Engineer: The target is a DoxX family protein from Actinomycetes: MKLRHLPLRLGAGAYILNSGLDKLGADEDTAKGLHGTAAGAYPFLADVDPKTFTKALAVTEVGLGTALLVPVFPRVAVATGFTAFSAALVGMYFRTPALHRGEGDPRPNPNGIGIAKDVVILGAAASYLIDTLTSSAKKAGVKAAKKAKGAVHR

The starting design is a 65-residue minibinder: SPMVDTLNSIIAWSERQLELKRAARDRAIAAGGEDGAEAAEDNSDDILSINMALRIHRHMLPARQ

The predicted pose of the binder on its target:
Amino acid sequence: MKLRHLPLRLGAGAYILNSGLDKLGADEDTAKGLHGTAAGAYPFLADVDPKTFTKALAVTEVGLGTALLVPVFPRVAVATGFTAFSAALVGMYFRTPALHRGEGDPRPNPNGIGIAKDVVILGAAASYLIDTLTSSAKKAGVKAAKKAKGAVHR
Amino acid sequence: SPMVDTLNSIIAWSERQLELKRAARDRAIAAGGEDGAEAAEDNSDDILSINMALRIHRHMLPARQ
């Protein structure tokens, strides 16, 4: 793991882990609310009951948060998962008109401001993914050059 | 509680990963050379991250009962 990524991984990782841990203890009313919002934005989720959905979401957030905090998984996989998760939240925001100020006005109302901030998180996740992909491509190129140089000198 | 059980599992797992990273760092130092130094630095940065992650995990636990 590169030290320049540590602030993002610790902050986002702690935030997402805490969010998942809280959902492990979610009651029925909370689970119905979380599911209802998600199913409204992504209709295929209507086929999953609120309890199962909330548990799956909690496990996903705990897993992603832990993977961000503890650098033992492939960096590209973690960055991809983080970006995909953040993109799904931003997508949910834009697909939920009740969170907006009015028809044709995507700015958040008070109920939407918390989710709208996920646009900033998506930006950070995408930046981390791009940096990780660029760094991985550079590392692979250096390794190939060293292997080719070693083969010439043998 | 599911939260506490999950956190304790994460802490135990994280402590195992810390030991594995320390061993990898020690092997990289022993191997030496440019590749050994690079691997030792990478493992040292991972060790720092895991130590900070352990502080975060333990801080999330409820006060001891």

How does it sit?

Analyst: Two helices cover a mostly hydrophobic surface. The first sets M3, T6 and L7 against target L21, and W13 against target T66, V70, V72 and F73. The second runs from target M1 and P71 past L10 to N18. All structures and binding changes here are computed predictions, not measurements.

Engineer: In the first round, where does D46I stand against the reference, our best design so far?

Analyst: Far behind in predicted binding, with no reliable pose. Binder D46 hydrogen-bonds to the backbone of target M1 and touches target P71. An isoleucine side chain cannot make that bond, which may explain the loss.

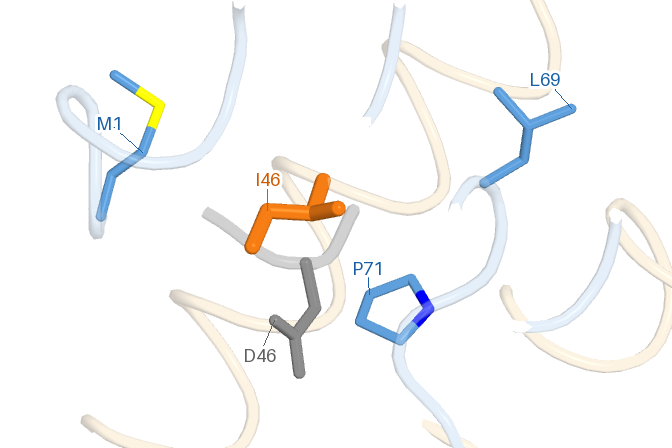
D46I beside target M1, L69 and P71, with the old side chain gray, the new one orange and target residues blue. The close-ups each come from a single predicted structure, whose polar contacts are dashed; the text goes by what most predictions agree on, which may be fewer bonds.

Engineer: Is Q17V+D46Y predicted to bind less well?

Analyst: Yes, much less. Binder V17 keeps target V72 but loses V70. Binder Y46 still bonds to target M1, yet nearby S49 and I50 lose contacts along target L69 to P71, perhaps displaced by the ring.

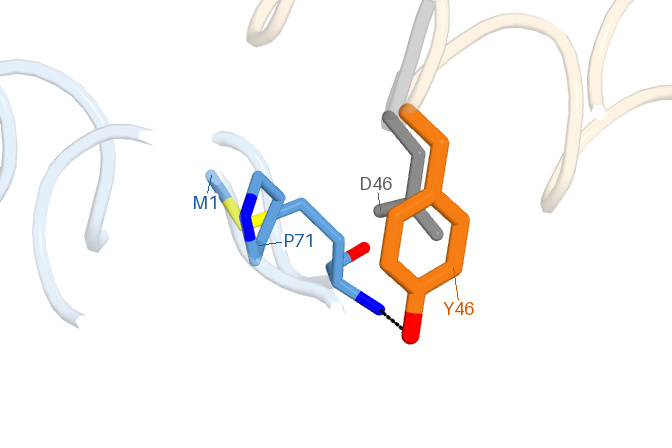
D46Y with target M1 and P71.

Engineer: Should M3L+W13I keep, gain or lose binding?

Analyst: It is expected to lose heavily, and its placement is uncertain. Isoleucine probably cannot cover the target patch beneath binder W13, though M3L, at target L21, may contribute.

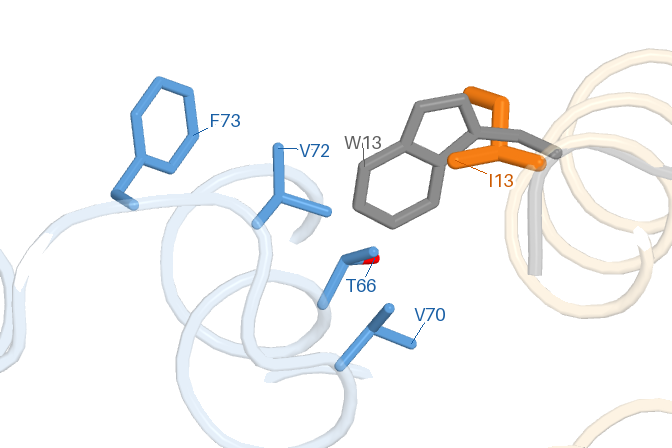
W13I with target T66, V70, V72 and F73.

Engineer: Does I50Q+I56T do anything to binding?

Analyst: It sharply weakens predicted binding, leaving no dependable pose. Binder I50 rests on target V70 and P71, and binder I56 on target L10 and A14. Polar replacements plausibly suit these greasy surfaces poorly.

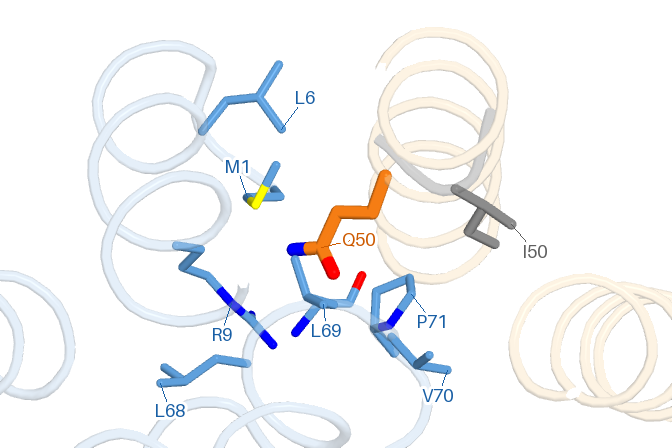
I50Q with target residues including V70 and P71.

Engineer: Where does L48E+S49D stand?

Analyst: Behind the reference in the prediction. Binder position 48 lets go of target L6, and 49 loses its hydrogen bond to the target L69 backbone. Unlike serine, charged aspartate cannot donate such a bond, though either substitution could be responsible.

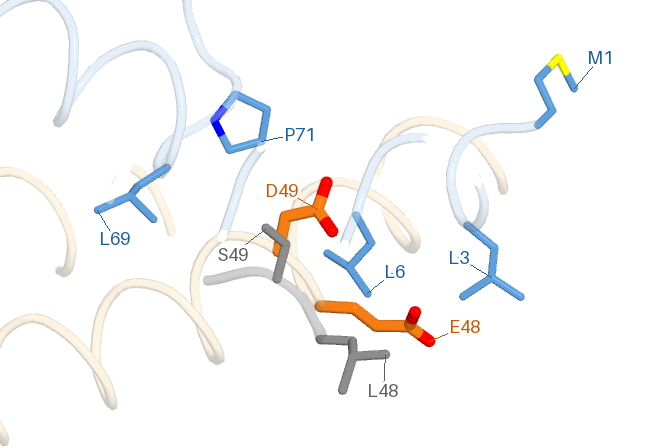
L48E+S49D with target M1, L3, L6, L69 and P71.

Engineer: Does D46Y alone bind less well?

Analyst: Yes, far less in the model, with no trustworthy pose. It can therefore cause a large loss without Q17V. Both replacements suggest that the site by target M1 prefers a small, charged side chain.

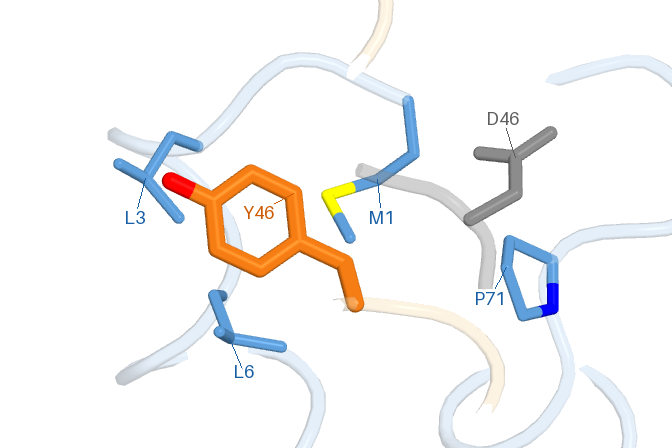
D46Y laid onto the reference pose, near target M1, L3, L6 and P71.

Engineer: Is W13Y+I56W expected to keep, gain or lose binding?

Analyst: To lose a great deal. Binder Y13 retains target V70 and V72 but misses T66 and F73, while binder W56 keeps target A14 but leaves L10. One ring may be too small and the other too large.

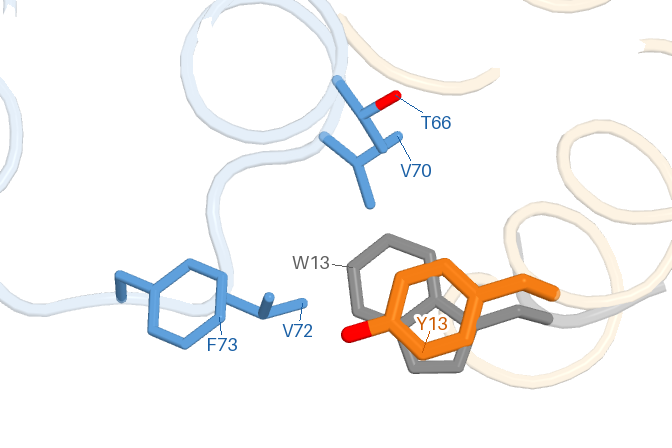
W13Y with target T66, V70, V72 and F73.

Engineer: Does D35Y+D45I affect binding?

Analyst: Not really, it is predicted to be neutral. Both aspartates only graze the target. Binder Y35 now hydrogen-bonds to target K146, and I45 meets target M1, K2 and L3. Binder M60 slips off target A14 and L17, possibly offsetting those gains. The starting design remains the reference.

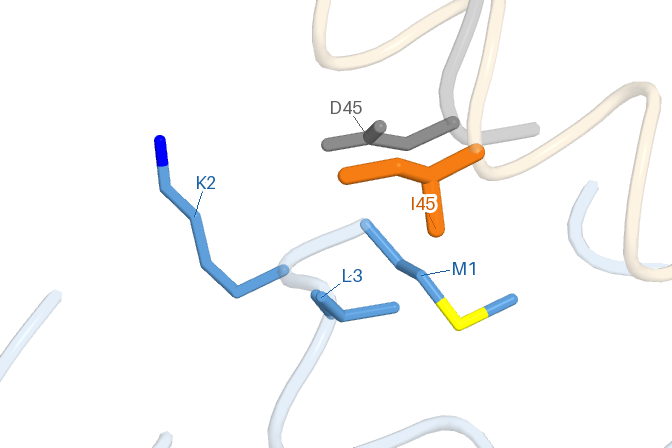
D45I with target M1, K2 and L3.

Engineer: How does K21V compare with the reference?

Analyst: Far behind in computed binding, with no settled pose. Binder K21 only brushes target P71 and V72, so its contacts don't explain this.

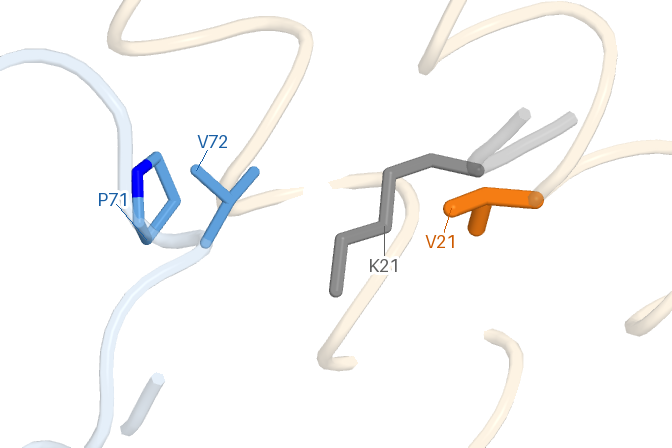
K21V laid onto the reference pose, near target P71 and V72.

Engineer: Is P2V+Q17E predicted to bind less well?

Analyst: Yes, by a wide margin. Binder V2 settles against target L24, but E17 loses target V70, keeping V72. A charge beside those valines may be costly, though neither substitution is tested alone.

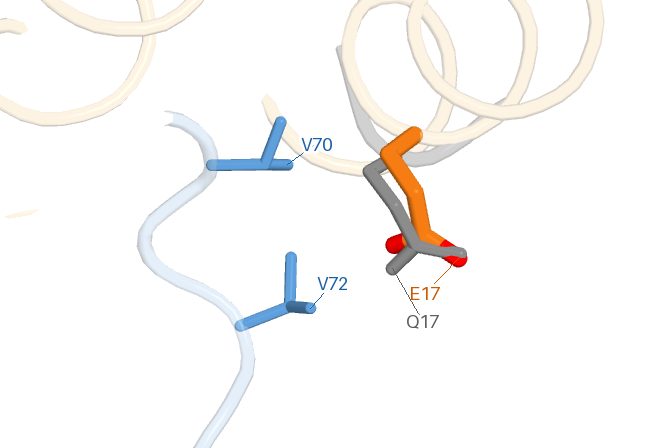
Q17E with target V70 and V72.

Engineer: Should A53M keep, gain or lose binding?

Analyst: It is expected to keep it, and is not adopted. Methionine touches target L69 just as alanine does. Binder E38 and D42 gain salt bridges to target K2, while binder M60 loses target A14 and L17.

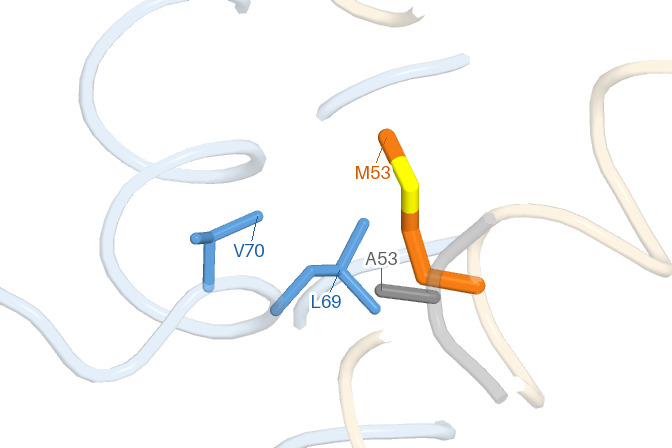
A53M with target L69 and V70.

Engineer: Does M3E change binding?

Analyst: Yes, it strengthens predicted binding and becomes the reference. Glutamate still lies against target L21. Binder R64 now joins it there, and binder E34 forms a salt bridge with target K146. That bridge also appears in weaker variants, and E3 is near the like-charged target D22, so the cause is unclear.

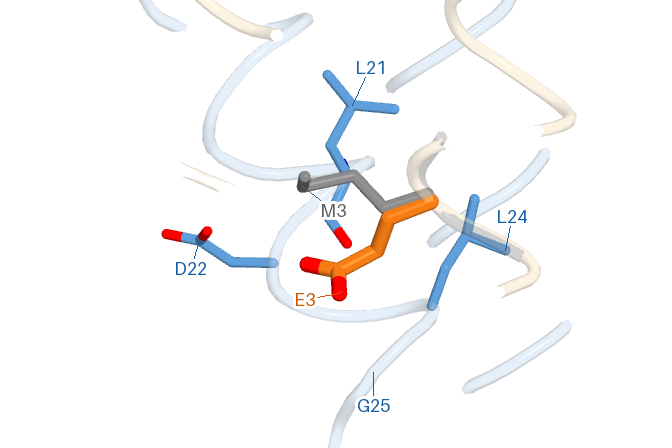
M3E with target L21, D22, L24 and G25.

Engineer: Where does S9R+H57F stand against that reference?

Analyst: Ahead in predicted binding, so both substitutions carry forward alongside M3E. Binder H57 touches only target L69, whereas phenylalanine reaches target L17, L69 and V70, a good hydrophobic match. Binder position 9 makes no stable contact either way. That points toward F57, without separating the two.

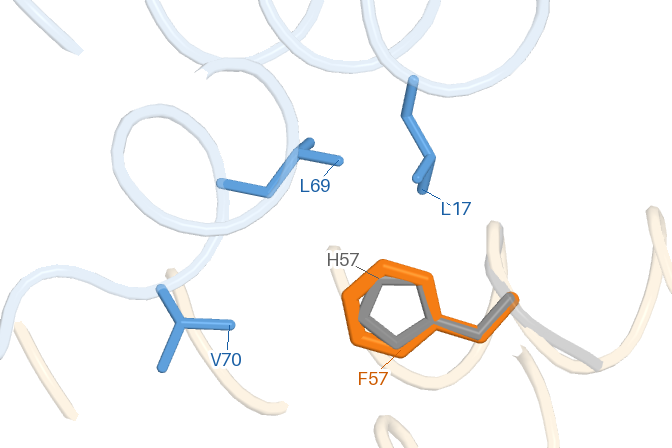
H57F with target L17, L69 and V70.

Engineer: Does A53Y bind less well?

Analyst: Yes, far less in the model. Tyrosine adds target M1, L6 and L10 to the contact with L69, but binder S49 loses its backbone bond to target L69, and binder L7 leaves target L21. A rigid ring may wedge the surfaces apart where flexible methionine fits.

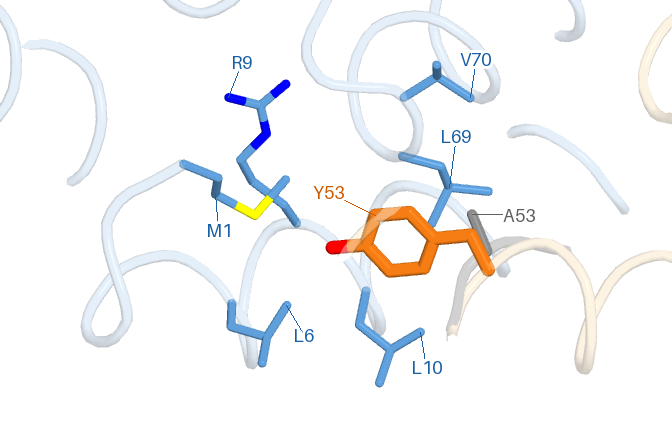
A53Y with target M1, L6, R9, L10, L69 and V70.

Engineer: Should L7K+L48T keep, gain or lose binding?

Analyst: It is expected to lose binding. The binder leucines cover target L21 and L6 respectively, and neither polar replacement holds a contact. Binder S49 and R64 also lose their hydrogen bonds to target L69 and N18.

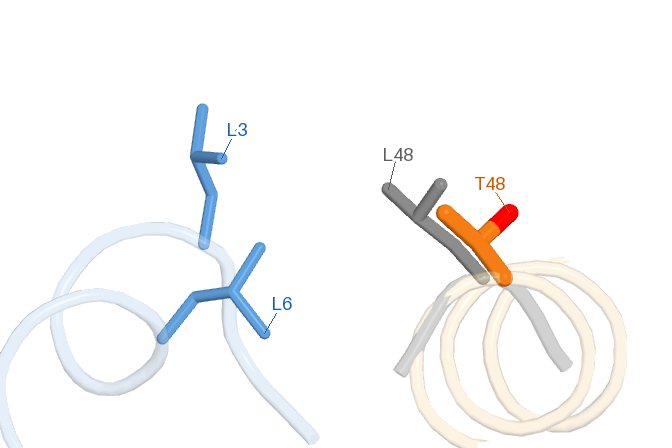
L48T with target L3 and L6.

Engineer: Does K21W do anything to binding?

Analyst: It greatly weakens predicted binding and leaves the pose uncertain, as valine does. Lysine may matter for its charge or the binder's fold, but its light touch on target P71 and V72 offers no explanation.

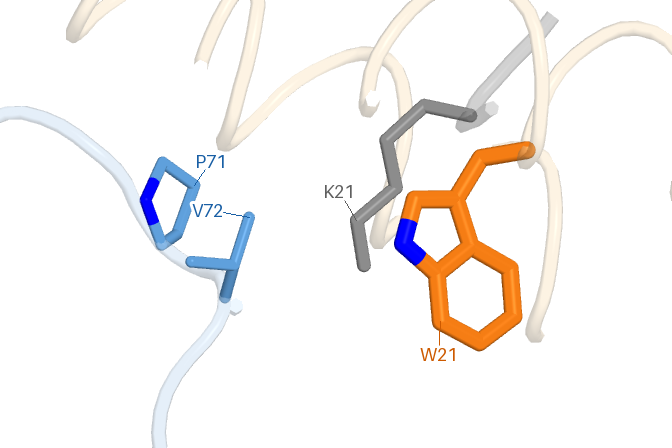
K21W laid onto the reference pose, near target P71 and V72.

Engineer: Where does D42E stand?

Analyst: Level in the prediction, so the reference stays. Binder D42 by now only skims target M1. The longer glutamate forms a salt bridge with target R75, with no evident benefit.

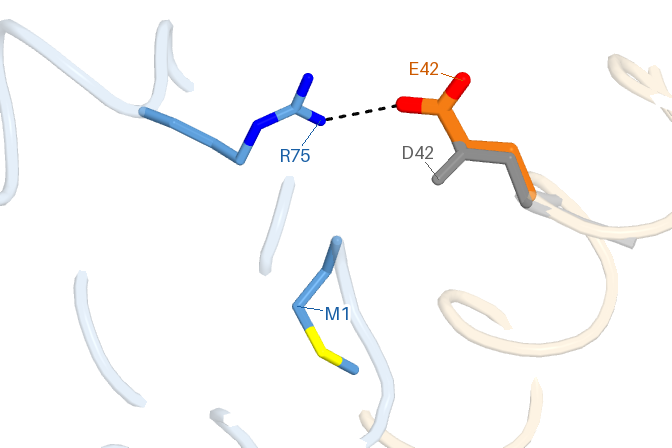
D42E with target M1 and R75.

Engineer: Is L7P predicted to bind less well?

Analyst: Yes, much less. Proline still touches target L21, but binder E3 leaves that residue and binder M60 loses target A14. Proline lacks the backbone hydrogen a helix needs, so it probably distorts the first helix.

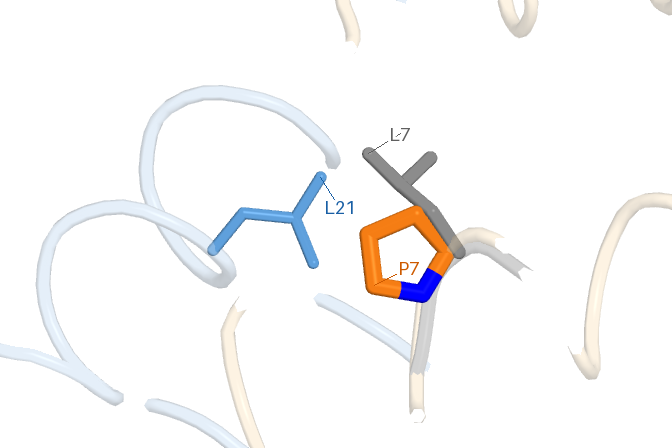
L7P with target L21.

Engineer: Which design is best overall?

Analyst: The one carrying M3E+S9R+H57F, with a confidently modelled interface and far better predicted binding than the start: SPEVDTLNRIIAWSERQLELKRAARDRAIAAGGEDGAEAAEDNSDDILSINMALRIFRHMLPARQ

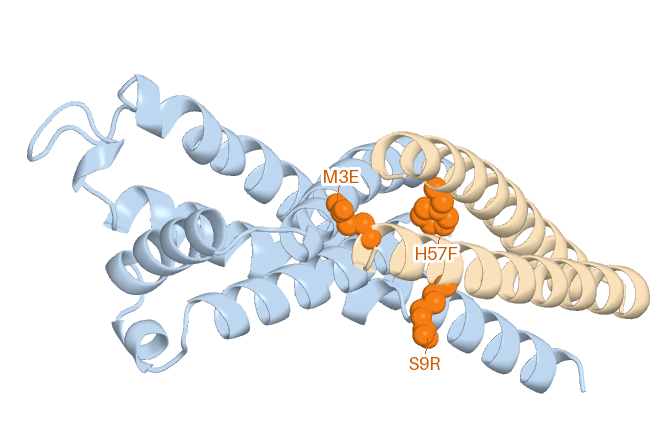
The final complex, target pale blue and binder pale orange, with side chains that differ from the start as orange spheres.

Engineer: What does this target want from a binder?

Analyst: The predictions favor well-fitted hydrophobic side chains: binder W13 over target T66, V70, V72 and F73, binder F57 between target L17, L69 and V70, and binder L7, L48, I50 and M60 on target L21, L6, P71 and A14 respectively. Much of that evidence comes from paired substitutions or contacts alone.

Polar binder residues complete the interface. D46 and S49 bond to the target backbone at M1 and L69, and R64 engages target N18 and D22. The predictions also favor glutamate at binder position 3, and keeping binder Q17, K21 and I56.

They argue against polar replacements for the contacting leucines and isoleucines, isoleucine or tyrosine at binder position 46, tyrosine at 53 and proline at 7. Extra contacts at the rim, even salt bridges, bring no dependable gain in predicted binding.